A tyrosine on a strand near the start of the target chain offers a binder both an aromatic ring and a hydrogen-bonding hydroxyl. The site also takes in neighboring strands, loops and a hydrophobic stretch of helix. The target is the Staphylococcus DinG family ATP-dependent helicase YoaA, possibly just one domain of it.

Target sequence: MGMATYAVVDLETTGNQLDFDDIIQIGITFVRNNQIIDTYHSMIRTNLEIPPFIQALTSIEENMLQQAPYFNQVAQEIYDKIKDCIFVAHNVDFDLNFIKKAFKDCNIQYRPKKVIDTLEIFKIAFPTDKSYH

Starting nanobody: QVQLVESGGGLVQAGGSLRLSCAASGSINLILLQGWYRQAPGKERELVAAIFLLGETKYADSVKGRFTISRDNAKNTVYLQMNSLKPEDTAVYYCNFIVVIEEDEEVKIRDYWGKGTPVTVSS

The predicted pose of the binder on its target:
Amino acid sequence: MGMATYAVVDLETTGNQLDFDDIIQIGITFVRNNQIIDTYHSMIRTNLEIPPFIQALTSIEENMLQQAPYFNQVAQEIYDKIKDCIFVAHNVDFDLNFIKKAFKDCNIQYRPKKVIDTLEIFKIAFPTDKSYH
Amino acid sequence: QVQLVESGGGLVQAGGSLRLSCAASGSINLILLQGWYRQAPGKERELVAAIFLLGETKYADSVKGRFTISRDNAKNTVYLQMNSLKPEDTAVYYCNFIVVIEEDEEVKIRDYWGKGTPVTVSS
């Protein structure tokens, strides 16, 4: 078996509601043998208004998306790049559920065999702060 | 089996500099985080600096502007450049790697620690 490729995915969305919000930016870093071997980045056009809170958080404004593709225009390219990768994200259920739904809306079933959530490394790197008492 | 070897510690006068290195032996598929921790006698171990998979860094407030974490992915090595050293920096410095390993067709996160390298900063 060859060495696995890890797809480290970072999404920006119009909000946190899977059924009502869209992906507006996708970044993917591909890692094999602890080396970055490729990257992918795209802004993603949406017909939704971007709430001011989201604009402040992401620094993404509606005019930045006017020339961006809709997800269905890049879906097959993204799928072909990640279909055989281990999916990696921080708080992985968020990114994974959003990208799965975006693919499903394009009639693509994305089902990664292995998924890594990097949220747990924060507990190891930054032990519980007793000031929360 | 992954083993971490620190080097570069020692005795230095206040205001001086040291560069710590930590190299991982063995085959590593993915490193999620590399970090430096320190523990002075009678004190809790504290985070000094960390570098994440995609290059984001974090530092303890007490070392910001004086210490720099860096790495060489090709060598699975992490470094800590320590400038403008103070007696309060005296401690044993430990490196930590958090990695992904594959066991029995499952992916698991494991952490590894070095044995530590002493740093003494004299006035």
């Amino acid at each position: 078996m060859g060495m696995a490729t890890y797809a480290v995915v970072d999404l920006e969305t119009t909000g946190n509601q899977l059924d009502f919000d869209d992906i507006i930016q996708i970044g993917i870093t591909f890692v094999r043998n602890n080396q970055i071997i490729d990257t992918y980045h795209s802004m993603i056009r949406t017909n939704l208004e971007i709430p001011p809170f989201i604009q402040a958080l992401t620094s993404i404004e509606e005019n930045m998306l006017q020339q961006a593709p809709y997800f269905n225009q890049v879906a097959q390219e993204i799928y072909d790049k990640i279909k055989d990768c281990i999916f990696v994200a921080h708080n992985v259920d968020f990114d994974l559920n959003f990208i799965k739904k975006a693919f499903k809306d394009c009639n693509i079933q994305y089902r990664p065999k292995k998924v890594i959530d990097t949220l747990e490394i924060f507990k190891i790197a930054f032990p519980t702060d007793k000031s929360y008492h | 089996q992954v083993q971490l070897v620190e080097s570069g510690g020692g005795l230095v006068q206040a205001g001086g500099s040291l560069r710590l290195s930590c190299a991982a032996s063995g085959s590593i598929n993915l490193i999620l985080l590399q970090g430096w921790y320190r523990q002075a006698p009678g004190k809790e171990r504290e985070l000094v600096a960390a570098i994440f998979l995609l290059g984001e860094t974090k530092y303890a407030d007490s070392v910001k502007g004086r210490f720099t974490i860096s790495r060489d992915n090709a060598k699975n090595t992490v470094y800590l450049q320590m400038n403008s050293l103070k007696p309060e920096d005296t401690a044993v410095y430990y490196c930590n790697f958090i990695v992904v390993i594959e066991e029995d067709e499952e992916v698991k996160i494991r952490d590894y620690w070095g044995k530590g390298t002493p740093v003494t900063v004299s006035s």

All structures and binding effects here are computed predictions, with no experimental measurement behind them. Numbering runs sequentially along each chain, without an antibody scheme. Replacements are always in the binder, and the residues they touch are the target's.

Problem: The first mutant changes leucine 33 to tyrosine, leucine 54 to glycine and glutamate 105 to glycine. Leu33 in CDR1 touches Ala125, Leu54 in CDR2 touches Val8 and Thr29, and Glu105 in CDR3 grazes Lys114. How does it compare with the start?

Solution: It is predicted to bind better and becomes the best design so far. Tyr33 spans target Ile121, Ala125 and Phe126, while neither glycine holds a contact. Wider hydrophobic coverage may help, though no replacement can be credited alone.

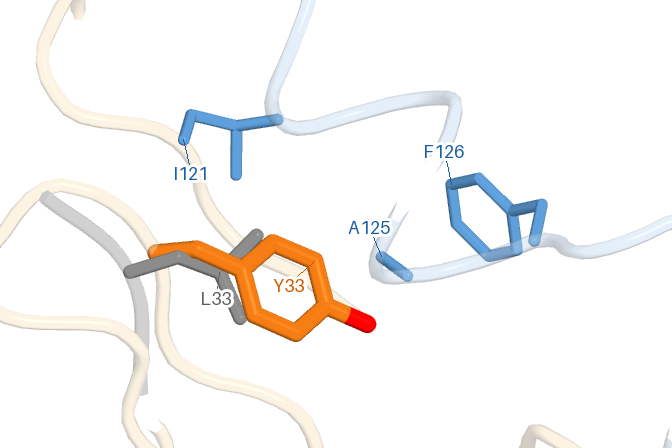
Leucine 33 (gray) to tyrosine (orange), with target Ile121, Ala125 and Phe126 (blue). Throughout, dashed lines are the polar contacts of just the one model drawn; the text follows the consensus of the predictions, so the two can differ.

Problem: Val100 in CDR3 rests against target Tyr6 and Ile116. What follows from changing valine 100 to tryptophan?

Solution: The calculation strongly disfavors it, so valine stays. Trp100 keeps both partners and hydrogen-bonds to Tyr6, but binder Leu32 and Glu102 lose contacts, suggesting that the bulky ring disturbs its neighbors.

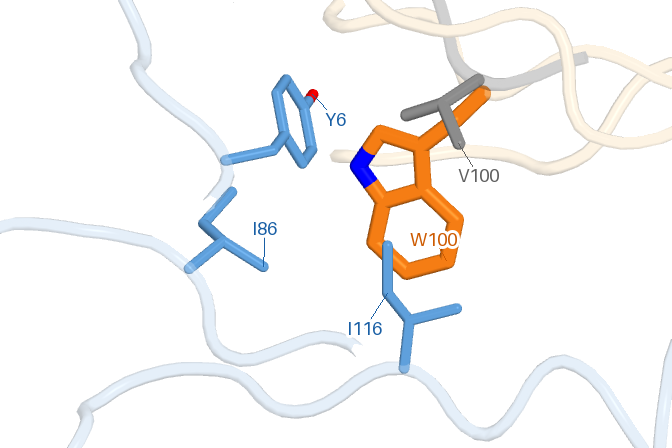
Valine 100 to tryptophan, with target Tyr6, Ile86 and Ile116.

Problem: Binder Leu30 touches Tyr6 and Val31, Leu53 touches Val8, and Ile98 in CDR3 meets Ile121, Ile124 and Ala125. What about leucine 30 to isoleucine, leucine 53 to phenylalanine and isoleucine 98 to leucine?

Solution: This mutant is far inferior by the score and is dropped. Ile30 keeps its partners, Phe53 adds Val31, and Leu98 retains only Ile121. All remain hydrophobic, so shape is probably at issue.

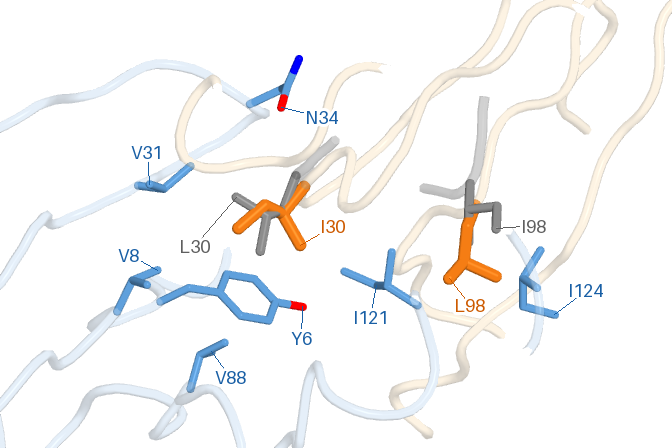
Leucine 30 to isoleucine and isoleucine 98 to leucine, with target Tyr6, Val31, Ile121 and Ile124.

Problem: Ile28 in CDR1 only brushes the target loop at Asn33 and Asn34. How does isoleucine 28 to tyrosine fare?

Solution: It is predicted to bind worse and is set aside. Tyr28 lies against Asn34, but binder Ile31 loses its packing and backbone hydrogen bond there, apparently a poor exchange.

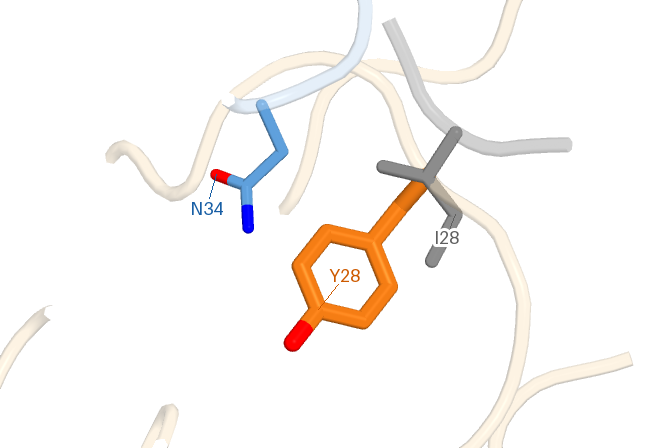
Isoleucine 28 to tyrosine, beside target Asn34.

Problem: Phe52 in CDR2 meets target Phe122 and Phe126. What does phenylalanine 52 to methionine do?

Solution: The two designs are comparable by the score, and phenylalanine stays. Met52 touches only Phe122, where its flexible nonpolar chain may substitute adequately for a ring.

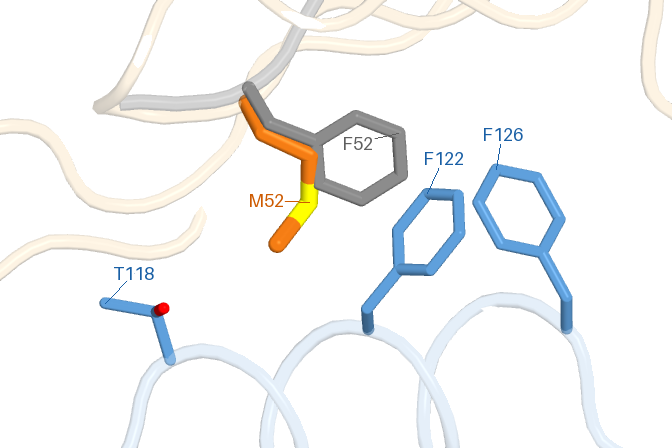
Phenylalanine 52 to methionine, with target Phe122 and Phe126.

Problem: Binder Ile98 lies on the helix at Ile121, Ile124 and Ala125. What happens on shortening isoleucine 98 to valine?

Solution: Predicted binding is about the same, and the replacement is not kept. Val98 reaches only Ile121, so the other contacts seem dispensable here.

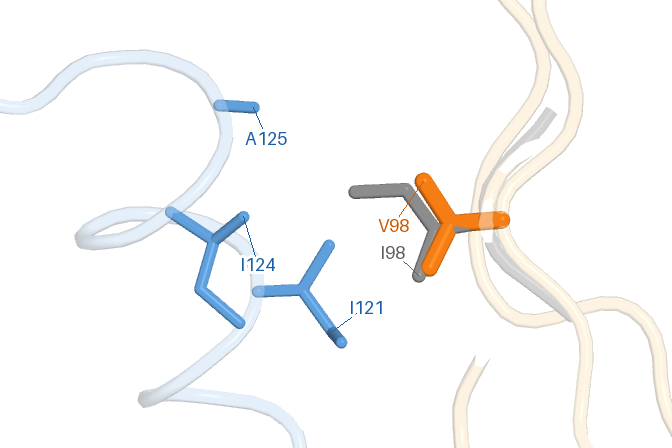
Isoleucine 98 to valine, with target Ile121, Ile124 and Ala125.

Problem: Binder Tyr33 covers Ile121, Ala125 and Phe126. What is the effect of tyrosine 33 to phenylalanine, which removes the hydroxyl?

Solution: The calculation has no clear preference, so tyrosine remains. Phe33 still touches Ile121 and Ala125, suggesting that the hydroxyl contributes little.

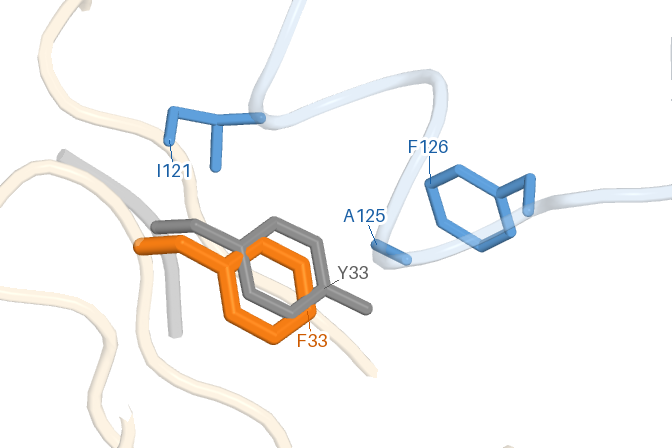
Tyrosine 33 to phenylalanine, with target Ile121, Ala125 and Phe126.

Problem: Lys58 in CDR2 leans on Phe122 and Phe126, while binder Ile98 still meets Ile121, Ile124 and Ala125. How do lysine 58 to tyrosine and isoleucine 98 to tyrosine fare together?

Solution: The pair is favored by the calculation and carried forward. Tyr58 covers Ala125 and Phe126, and Tyr98 covers Ile121 and Ile124. Rings plausibly suit this nonpolar surface, although their contributions cannot be separated.

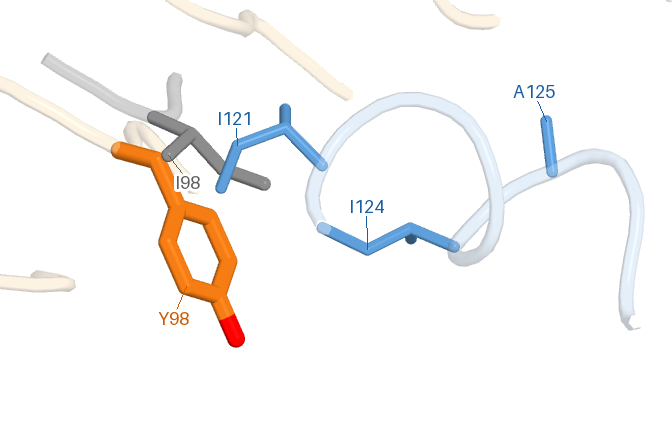
Isoleucine 98 to tyrosine, with target Ile121, Ile124 and Ala125.

Problem: In CDR3, Tyr98 touches Ile121 and Ile124, Glu102 skims Met1, Ala4 and Tyr6, and Ile109 grazes Ile116. What comes of tyrosine 98 to methionine, glutamate 102 to methionine and isoleucine 109 to valine?

Solution: The mutant is predicted to bind much worse and is discarded. Met98 holds only Ile121, and Met102 and Val109 make glancing contacts. Losing the ring, the charge or both may be responsible.

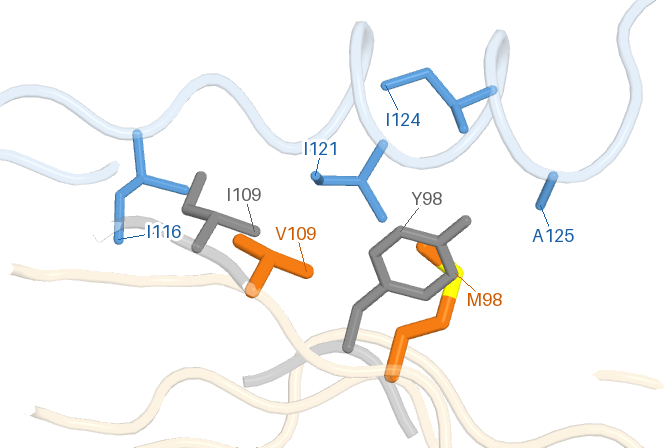
Tyrosine 98 to methionine and isoleucine 109 to valine, with target Ile116, Ile121 and Ile124.

Problem: Asn29 in CDR1 touches and hydrogen-bonds to target Tyr6, and its backbone pairs with that of Asn34. What does asparagine 29 to aspartate bring?

Solution: Superior by the score, this becomes the best design so far. Asp29 keeps the same contacts, while binder Glu102 gains packing against Gly2 and hydrogen bonds to the backbones of Met3 and Ala4. A carboxylate may accept the Tyr6 hydrogen bond more readily without adding bulk.

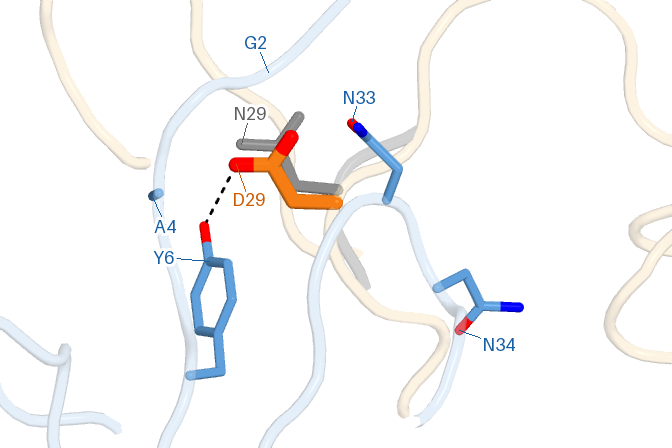
Asparagine 29 to aspartate, with target Tyr6 and Asn34.

Problem: Binder Ile31 touches Asn34 and bonds to it through its backbone, Phe52 contacts Ile121, Phe122, Ala125 and Phe126, and Tyr98 meets Ile121 and Ile124. What about isoleucine 31 to tyrosine, phenylalanine 52 to threonine and tyrosine 98 to aspartate?

Solution: The calculation disfavors the combination, which is not kept. The binder shifts: Tyr31 touches Asn34 without the bond, Thr52 meets Glu120, and Asp98 scarcely reaches Thr118 and Lys123. Small polar groups probably match the hydrophobic helix poorly.

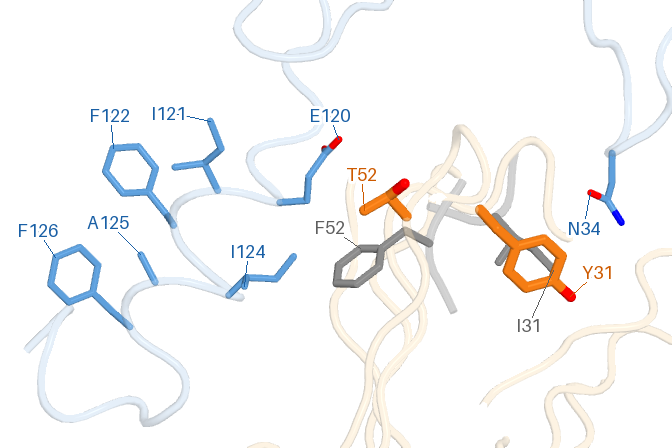
Phenylalanine 52 to threonine and isoleucine 31 to tyrosine, with target Asn34, Glu120, Phe122 and Phe126.

Problem: Binder Ile31 holds Asn34, Glu56 in CDR2 has no lasting partner, and Val100 touches Tyr6 and Ile116. How do isoleucine 31 to valine, glutamate 56 to glutamine and valine 100 to leucine perform?

Solution: They are inferior by the score and left behind. Their own contacts are unchanged and do not explain this, though binder Glu102 loses its bond to Ala4.

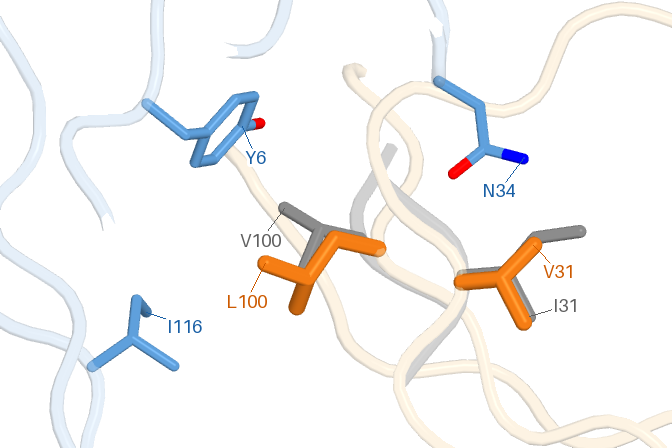
Valine 100 to leucine and isoleucine 31 to valine, with target Tyr6, Asn34 and Ile116.

Problem: Binder Ile28 brushes Asn33 and Asn34, and Asp29 bonds to Tyr6 and Asn34. What results from isoleucine 28 to tyrosine with aspartate 29 to tyrosine?

Solution: Predicted binding is far worse, so neither is kept. Tyr28 touches Asn34, while Tyr29 retains the backbone pairing and Tyr6 packing but loses the Tyr6 hydrogen bond. That loss may add to the cost seen earlier for Tyr28 alone.

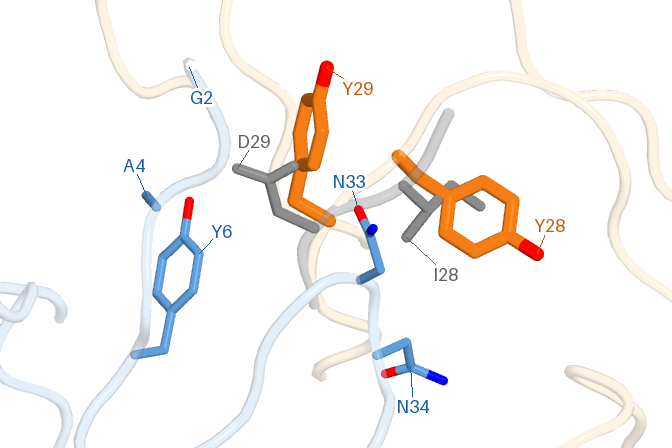
Aspartate 29 to tyrosine and isoleucine 28 to tyrosine, with target Tyr6, Asn33 and Asn34.

Problem: With binder Asp29 bonded to Tyr6, and Tyr98 against Ile121 and Ile124, what do aspartate 29 to glutamate and tyrosine 98 to leucine do?

Solution: They are heavily disfavored by the calculation and dropped. Glu29 keeps its bonds and adds one to the Ala4 backbone, but binder Glu102 loses its hold there, and Leu98 touches only Ile121. The longer acid may displace Glu102, and the missing ring may also matter.

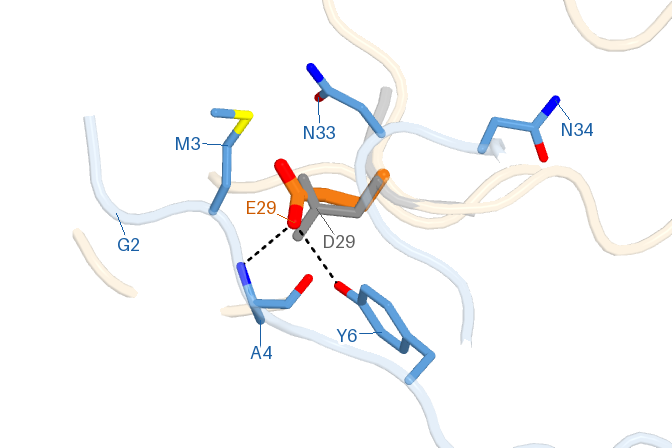
Aspartate 29 to glutamate, with target Ala4, Tyr6 and Asn34.

Problem: Binder Tyr98 sits on Ile121 and Ile124. What happens on enlarging tyrosine 98 to tryptophan?

Solution: The mutant is roughly level by the score, and tyrosine stays. Trp98 touches the same residues, so there appears to be room for either ring.

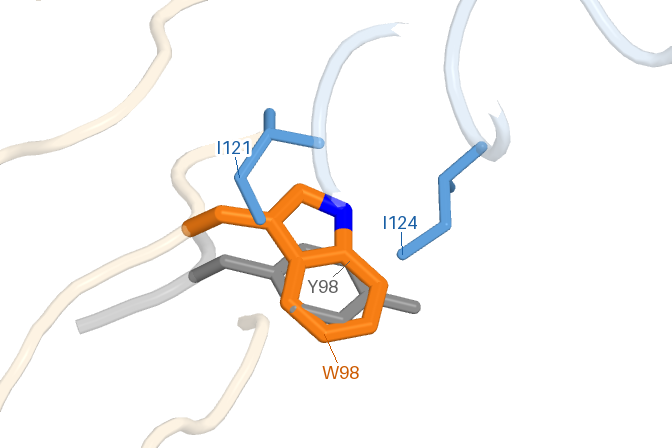
Tyrosine 98 to tryptophan, with target Ile121 and Ile124.

Problem: Leu32 in CDR1 touches Ile121, binder Phe52 spans Ile121, Phe122, Ala125 and Phe126, and Glu56 lacks a stable contact. What of leucine 32 to proline, phenylalanine 52 to methionine and glutamate 56 to arginine?

Solution: This mutant is predicted to bind much worse and is rejected. Pro32 keeps Ile121, Met52 meets Thr118 and Phe122, and Arg56 grazes His90. Since Met52 alone is tolerated in an earlier design, suspicion falls on the rigid proline or the charge reversal.

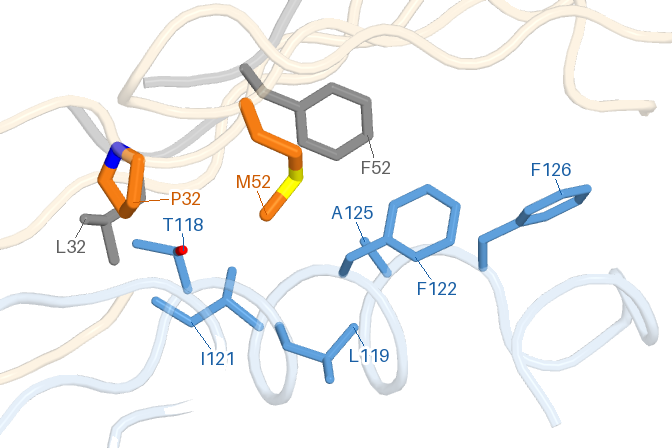
Phenylalanine 52 to methionine and leucine 32 to proline, with target Thr118, Ile121, Phe122 and Phe126.

The best design overall carries Asp29, Tyr33, Gly54, Tyr58, Tyr98 and Gly105. It is predicted to bind far better than the start, with a confidently modelled interface.

Final sequence: QVQLVESGGGLVQAGGSLRLSCAASGSIDLILYQGWYRQAPGKERELVAAIFLGGETYYADSVKGRFTISRDNAKNTVYLQMNSLKPEDTAVYYCNFYVVIEEDGEVKIRDYWGKGTPVTVSS

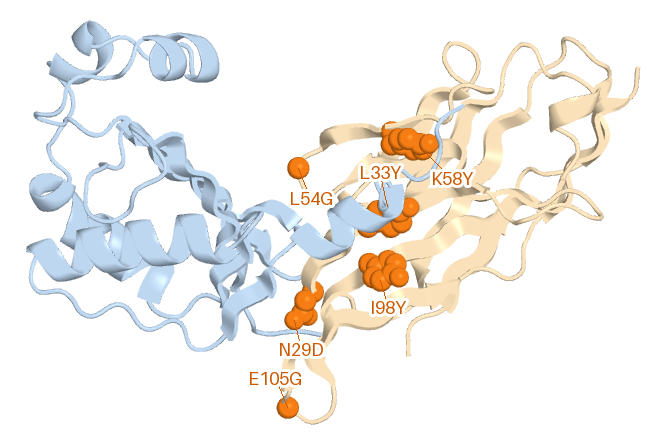
The final complex, with the target pale blue, the binder pale orange and the side chains that differ from the start as orange spheres.

Over the target's hydrophobic patch from Ile121 to Phe126, the predictions favor aromatic side chains at binder positions 33, 52, 58 and 98, alongside Leu32. There is some latitude, as Phe33, Met52, Val98 and Trp98 are each about neutral alone.

Around target Tyr6, the predictions favor a closer fit: a short acid at binder position 29, leucine at 30 and a compact valine at 100. Binder Ile31 bonds to Asn34 through its backbone, and Glu102 reaches the start of the target chain. The predictions argue against tyrosine at 28 and tryptophan at 100. Less certainly, because these come only in combinations, they also discourage longer side chains at 29, proline at 32, leucine or methionine at 98, and small polar residues facing the helix.